# Side-chain swaps in a nanobody against a putative Ran-binding protein 1

The starting design was a 121-residue nanobody (VHH) modelled against a putative eukaryotic Ran-binding protein 1, or possibly one domain of it. All structures and binding effects described here came from computation, and none was measured in a laboratory.

Target sequence: MADGKAENELMEIEEIAVSDGGAARFAPVEVKSGEEKYNIVWEETGKLLRFDEGENAWKERGQGMAKILQKKEDSGVYMFVFRREGVGKLAAQHYLLRGMTIKVHPQSEKALLWTAFKDYSDDEEGFPERFVLRFASKELADSGLKAFNDALSKTTT

Starting nanobody: QVQLQESGGGLVQAGGSLRLSCAASGTLDGFILLGWYRQAPGKEREFVAAIVSGFMTNYADSVKGRFTISRDNAKNTVYLQMNSLKPEDTAVYYCAVVFVVSPDRELYVYWGQGTQVTVSS

In silico complex, binder last:
């Protein structure tokens, strides 16, 4: 609760595996994201936008890393994840299911457009969301399109 | 836990119609995808049609305009109305429901046993 100030100081110290007293060093603690259960089958940087139905407008979710993940213990399960650069805040997370479609954005060959059936980035229950992912080049967008379609063709559902 | 049982398959002449039913035992509340897949001999299972949470209905291009998916919530049953059937629609048809369960956000898929549809020329 209280807060951002105290946590900043503690984050540098408290959740931290402390070794001995001589040279206490904060060990890197990676936030468990659920991604450790998956292999990365494609990744690329880009800018993510999400459609805001209330404002009838595309809103920036951030610059960061997009990944398509395949579950280690079930190769027929694929998930899309986008994390903002910096601390890696989750800006998109949803399974890839065969009924989904993805296409090149009609207004930009550097961007992909799709609808997620339920995205979980903002809450536990998930909501349908529309996304645009803009890449640095057409070639990168084409690579993403191929990776999405490959996953959709291989997912069990 | 959900169990699914398909019915309504059979032999039909090309151009004919069939209606498949999928009765669920257990709740379908919170599904992300509820629908039909099919598998022809020697081929991989393919998507046919689904009701998607938050979105109306979704159809494979090969069946669009000929097949209609619908649901009767009171009977906990999903239907696939198949019209203008073609020999290439011959397959075992499977009902499936997909959930994502909080808090672990794990994907759970439940399948029926399948019902055979055979379309003769």
């Amino acid at each position: 609760m209280a807060d951002g100030k105290a946590e900043n100081e503690l984050m540098e110290i408290e959740e931290i595996a402390v070794s001995d007293g001589g040279a206490a060093r904060f060990a890197p603690v990676e936030v468990k994201s659920g991604e450790e259960k998956y292999n990365i089958v494609w990744e690329e940087t880009g800018k993510l936008l999400r459609f805001d139905e209330g404002e009838n407008a595309w809103k920036e979710r951030g610059q960061g890393m997009a990944k398509i993940l395949q579950k280690k213990e079930d190769s027929g399960v694929y998930m899309f994840v986008f994390r903002r650069e910096g601390v890696g805040k989750l800006a998109a997370q949803h399974y890839l299911l065969r009924g989904m479609t993805i296409k090149v954005h009609p207004q930009s060959e550097k961007a992909l457009l799709w609808t997620a059936f339920k995205d979980y980035s903002d809450d536990e229950e998930g909501f349908p969301e529309r996304f645009v992912l803009r890449f640095a080049s057409k070639e990168l967008a084409d690579s993403g399109l191929k990776a999405f379609n490959d996953a959709l063709s291989k997912t069990t559902t | 836990q959900v169990q699914l049982q398909e019915s309504g398959g059979g032999l039909v002449q090309a151009g004919g119609s069939l209606r498949l039913s999928c009765a669920a035992s257990g709740t379908l509340d919170g599904f992300i995808l509820l629908g039909w897949y099919r598998q022809a001999p020697g081929k991989e299972r393919e998507f046919v049609a689904a009701i998607v949470s938050g979105f109306m209905t979704n159809y494979a291009d090969s069946v669009k305009g000929r097949f209609t998916i619908s649901r009767d919530n009171a009977k906990n049953t999903v239907y696939l109305q198949m019209n203008s059937l073609k020999p290439e629609d011959t397959a075992v048809y499977y009902c499936a429901v997909v959930f994502v369960v909080s808090p672990d956000r794990e994907l759970y898929v439940y399948w029926g046993q399948g019902t055979q549809v055979t379309v003769s020329s």

Residues are numbered sequentially along each chain, not by an antibody scheme. The nanobody sat on a site made mostly of loops. In CDR1, I32 and L33 rested against the target's L97, with I32 also reaching the target's F117 and K118. In CDR2, V52 met the target's F117, and N58 hydrogen-bonded to the backbone of the target's G99.

CDR3 gathered V100, R105 and L107 around the target's Y95 and Y120, while its E106 formed salt bridges with the target's K37 and K71. The framework took part too: F47 lay against the target's R98 and G99, and Y37 and W111 joined V98 and V109 of CDR3 around the target's last residue, T157. Each mutant was made from the best design so far and compared with it.

1. P103G, in CDR3, was predicted to be damaging. The proline had only grazed the target's E124, and the glycine grazed the target's E9 and E124, but the neighbouring S102 lost its hydrogen bond to that E124 backbone. Proline restricts a backbone and glycine frees it, so the swap may have loosened the loop. It was dropped.

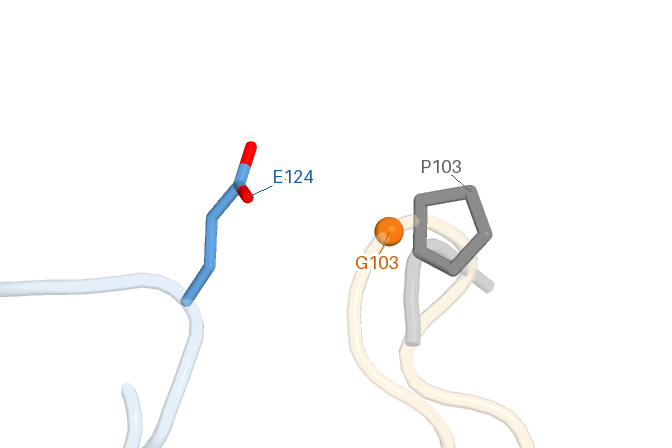
Close-up of P103G near the target's E124, with the old side chain in gray, the new one in orange and target residues in blue. These views use one predicted model apiece and draw its polar contacts as dashes; some don't hold up in repeat predictions, and the text doesn't count them.

2. S53L, in CDR2, was predicted to be severely damaging. The serine had made only glancing contact with the target's F117, K118 and P128, and the mutant could not be placed on the target with confidence. Leucine may have been too bulky for this edge of the site, though there was no reliable structure to confirm it. The serine stayed.

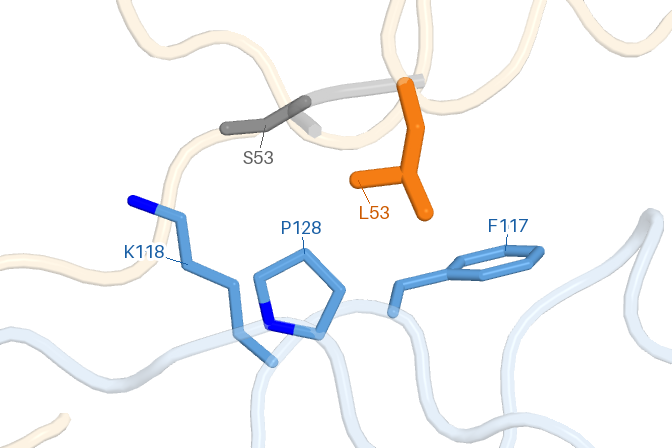
Close-up of S53L with the target's F117, K118 and P128.

3. I32A in CDR1, with V52L and S53T in CDR2, was predicted to be highly damaging, and no dependable binding arrangement emerged. All three positions had bordered the target's F117. Alanine would remove much of the nonpolar surface that I32 offered there, while the other swaps added bulk nearby. Their effects could not be separated, and none was kept.

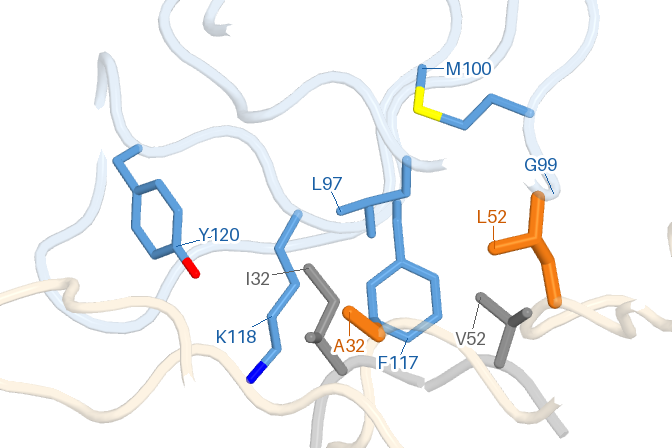
Close-up of I32A and V52L among the target's L97, G99, M100, F117, K118 and Y120.

4. N58T, in CDR2, was predicted to be advantageous. The asparagine had hydrogen-bonded to the backbone of the target's G99, and the threonine kept such a bond while also fitting closely against that residue. Glycine leaves its backbone exposed, which probably suited a short side chain carrying both a hydroxyl and a methyl group. This mutant became the best design so far.

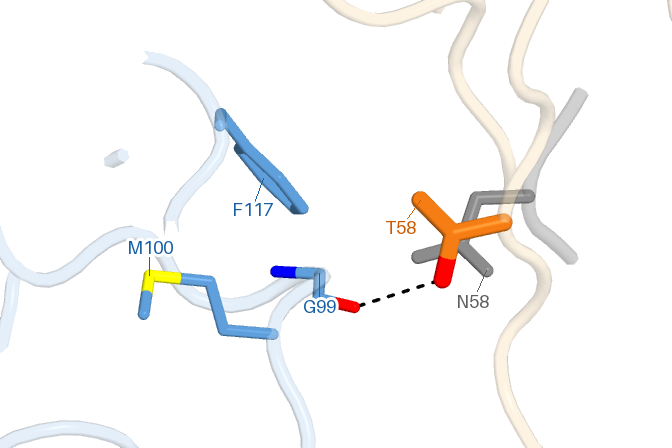
Close-up of N58T with the target's G99, M100 and F117.

5. L33Y in CDR1, combined with V52T and M56I in CDR2, was predicted to be advantageous. Y33 retained the leucine's contacts with the target's L97 and F117 and added a hydrogen bond to the backbone of the target's T157. T52 met the target's F117 as valine had, and I56 had no lasting contact where methionine had brushed the target's P128. The binder's F31 gained a backbone hydrogen bond to the target's K118, although I32 slipped off that lysine and the binder's R45 lost a backbone bond to the target's R98. A ring tipped with a hydroxyl plausibly suited a spot with both nonpolar and polar partners, but the gain belonged to the three swaps together. All were carried forward.

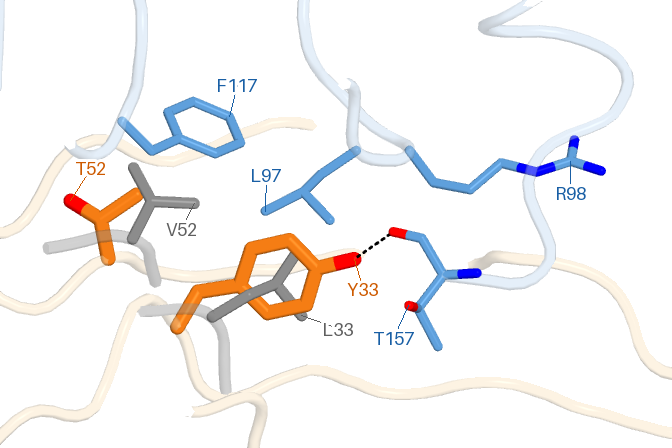
Close-up of L33Y and V52T with the target's L97, R98, F117 and T157.

6. For P103I with L107K, both in CDR3, the prediction was severely damaging. No trustworthy complex was obtained. L107 had nestled against the target's Y95 and L97, a greasy surface likely to be a poor home for lysine's charge. Removing the proline could also have altered the loop, so neither swap could be blamed alone. Both were discarded.

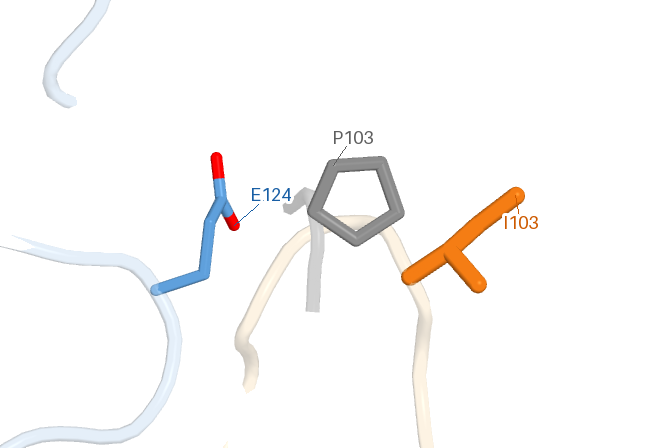
Close-up of P103I near the target's E124, with the mutant laid onto the earlier design's pose.

7. V100Y, in CDR3, was predicted to be strongly damaging. Like the valine, the tyrosine lay against the target's Y95 and Y120, but its surroundings shifted. The binder's R105 gave up its hydrogen bond to the target's Y120 backbone, gaining contact with the target's E9 and a salt bridge to its E124. The binder's S102 lost its backbone partner, and I32 left the target's F117. The larger ring seemed to disturb a space that valine already filled well, so valine remained.

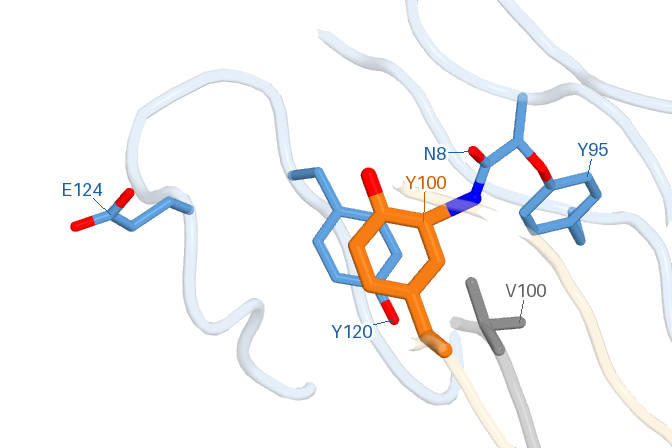
Close-up of V100Y with the target's N8, Y95, Y120 and E124.

8. Y33R, S53D and R105W, one in each CDR, were together predicted to be very damaging. R33 hydrogen-bonded to the backbone of the target's R98 and T157 but lost the target's F117, while D53 formed a salt bridge with the target's K118. W105 lay against the target's Y120 and D123, yet lacked the arginine's hydrogen bonds to the target's Q93 and Y120 backbone. The binder's T58 and S102 also lost their hydrogen bonds. The new polar contacts apparently could not offset these losses, and the set was rejected.

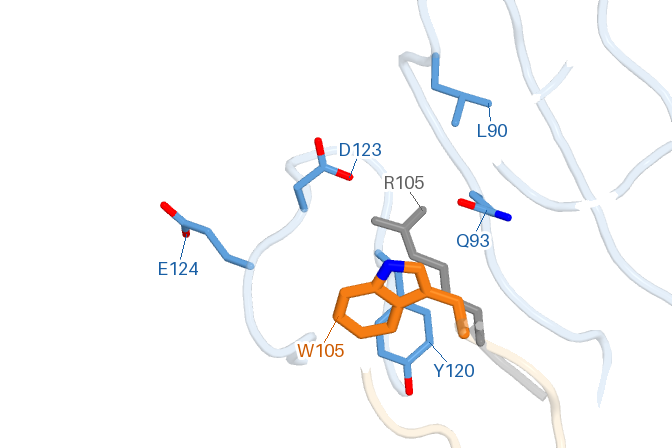
Close-up of R105W with the target's L90, Q93, Y120, D123 and E124.

9. F31I in CDR1 and V109S in CDR3 were jointly predicted to be advantageous. I31 preserved the hydrogen bond to the target's K118, which came from the binder's backbone and needed no aromatic ring. S109 only skimmed the target's T157, where valine had sat snugly. The binder's Y37 gained contact with the target's R98, but Y37 and W111 stopped pressing against the target's T157, and S102 lost its hydrogen bond. These contacts did not readily explain the gain. The double mutant became the best design so far.

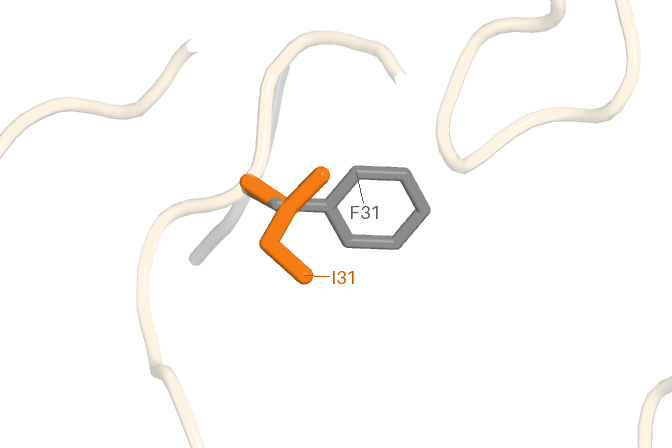
Close-up of F31I, with no target residue near enough to be drawn.

10. Y33E in CDR1 with P103G in CDR3 was predicted to be severely damaging, leaving the nanobody without a reliable placement. Glutamate would put a charge where tyrosine had covered the target's nonpolar L97 and F117. P103G alone had done less harm in an earlier design, which suggested that Y33E contributed without proving it. Neither swap was retained.

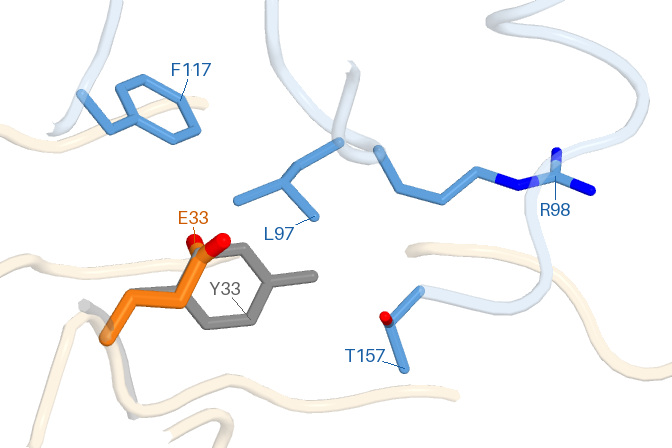
Close-up of Y33E with the target's L97, R98, F117 and T157, the mutant laid onto the earlier design's pose.

11. The CDR3 pair P103E and S109M was predicted to be highly damaging. E103 found no stable partner, whereas proline had brushed the target's E9. M109 and the binder's L107 settled against the target's T157 as the binder's V98 lost it, and I32 regained the target's K118. The methionine may have displaced a useful neighbour, and the glutamate may have been unwelcome near the target's acidic residues. The best design so far was unchanged.

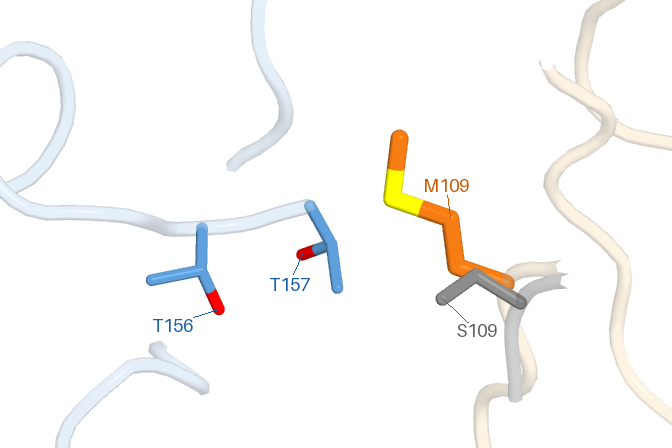
Close-up of S109M beside the target's T156 and T157.

12. D104Y and S109Y, also in CDR3, were predicted to be strongly damaging as a pair. Position 104 stayed at the fringe, near the target's N8 and E9. Y109 rested against the target's T157 and hydrogen-bonded to its D74 and T156. However, the binder's V98 again lost the target's T157, E106 lost its salt bridge to the target's K71, and L107 came away from the target's L97. As with methionine, a large residue at 109 may have gained contacts at its neighbours' expense. Both swaps were dropped.

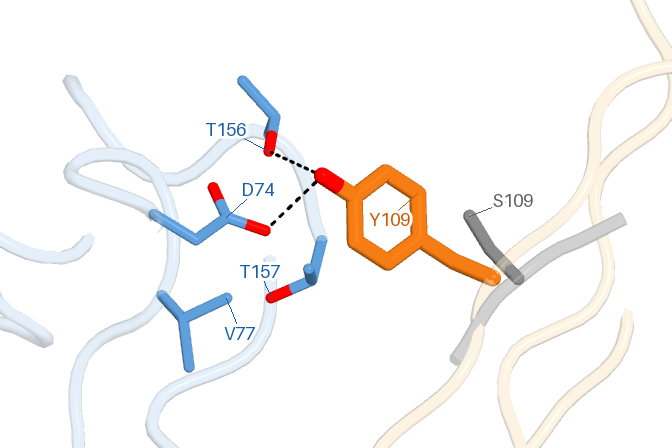
Close-up of S109Y with the target's D74, V77, T156 and T157.

13. Combining I32F in CDR1 with E106D in CDR3 was predicted to be severely damaging. The mutant's position on the target was too uncertain to read new contacts. Phenylalanine might not have fitted where isoleucine met the target's L97 and F117, and aspartate shortened a side chain that had reached the target's N8 and K71. Either could have mattered, and neither was kept.

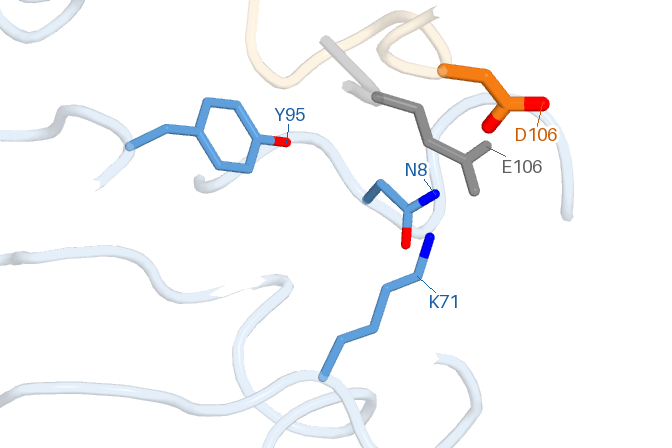
Close-up of E106D with the target's N8, K71 and Y95, the mutant laid onto the earlier design's pose.

14. T52W and I56Y, in CDR2, were predicted to be very damaging. W52 spread across the target's L97, G99, M100 and F117, and Y56 also reached that F117, where isoleucine had merely skirted the target's P128. Meanwhile the binder's I32 and Y33 both lost the target's F117. The new rings appeared to compete with CDR1 for the same surface, so the smaller residues stayed.

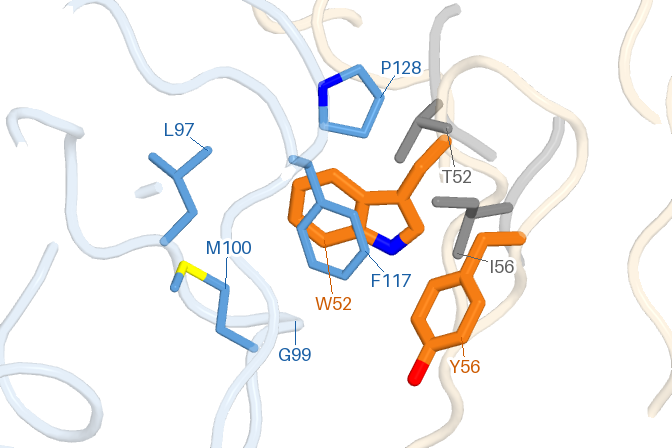
Close-up of T52W and I56Y with the target's L97, G99, M100, F117 and P128.

15. F55G in CDR2, with V101S and P103G in CDR3, was predicted to be damaging. Positions 55 and 101 had no persistent target contact before or after, and position 103 lost its faint touch on the target's E9. The binder's L107 gained the target's T157, but R105 lost its backbone hydrogen bond to the target's Y95. Added flexibility could have unsettled CDR3 indirectly. The swaps were not carried forward.

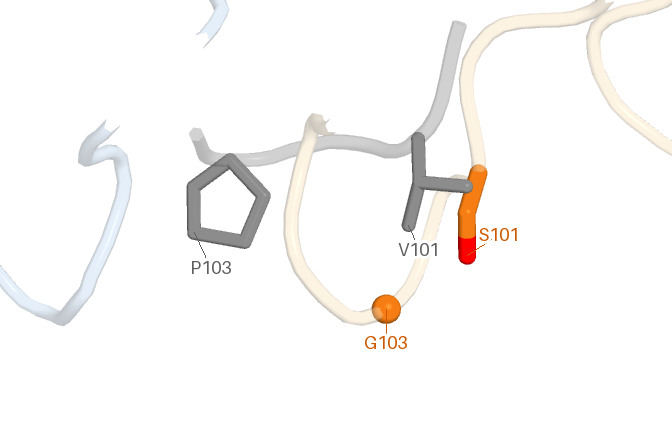
Close-up of P103G and V101S, with the old binder laid onto the new pose and no target residue near enough to be drawn.

16. E106D alone, in CDR3, was predicted to be severely damaging. Aspartate kept the salt bridge to the target's K71 but not the glutamate's contact with the target's N8, and the binder's R105 gained a hydrogen bond to the target's E124 backbone. A shorter side chain may have strained the loop to reach the lysine, though the contacts hardly accounted for so large an effect. Glutamate was retained.

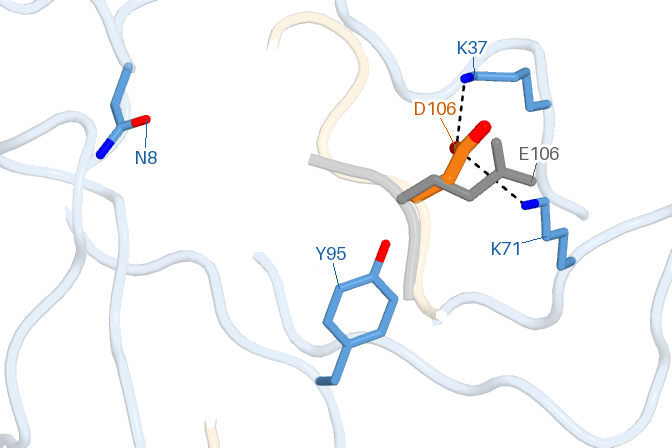
Close-up of E106D with the target's N8, K37, K71 and Y95.

The best design overall was mutant 9, carrying F31I, L33Y, V52T, M56I, N58T and V109S. It was predicted to bind far better than the starting design, and its interface was modelled with confidence.

Final nanobody: QVQLQESGGGLVQAGGSLRLSCAASGTLDGIIYLGWYRQAPGKEREFVAAITSGFITTYADSVKGRFTISRDNAKNTVYLQMNSLKPEDTAVYYCAVVFVVSPDRELYSYWGQGTQVTVSS

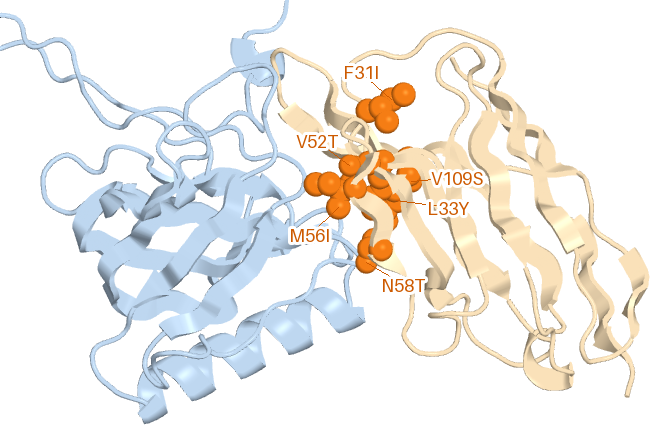
The whole final complex, with the target in pale blue, the binder in pale orange and side chains that differ from the start as orange spheres.

For this target, the predictions favored covering its L97 and F117 with a medium-sized aliphatic residue at binder position 32, tyrosine at 33 and a compact residue at 52. They favored threonine at 58 against the target's G99, the clearest gain from a single swap, alongside the framework's Y37 and F47 at the target's R98. In CDR3, they favored valine at 100 and leucine at 107 against the target's Y95, arginine at 105 bonding to its Q93 and Y120, and the full length of glutamate at 106 for its K71.

The predictions disfavored replacing the binder's P103 or S53, although both made little direct contact. Designs with large residues at 52, 100 or 109, or with charges at 33 or 107, also fared badly, though most of those swaps were tested only in combination. Overall, the computed results favored modest changes that fitted the existing interface over new contacts that displaced their neighbours.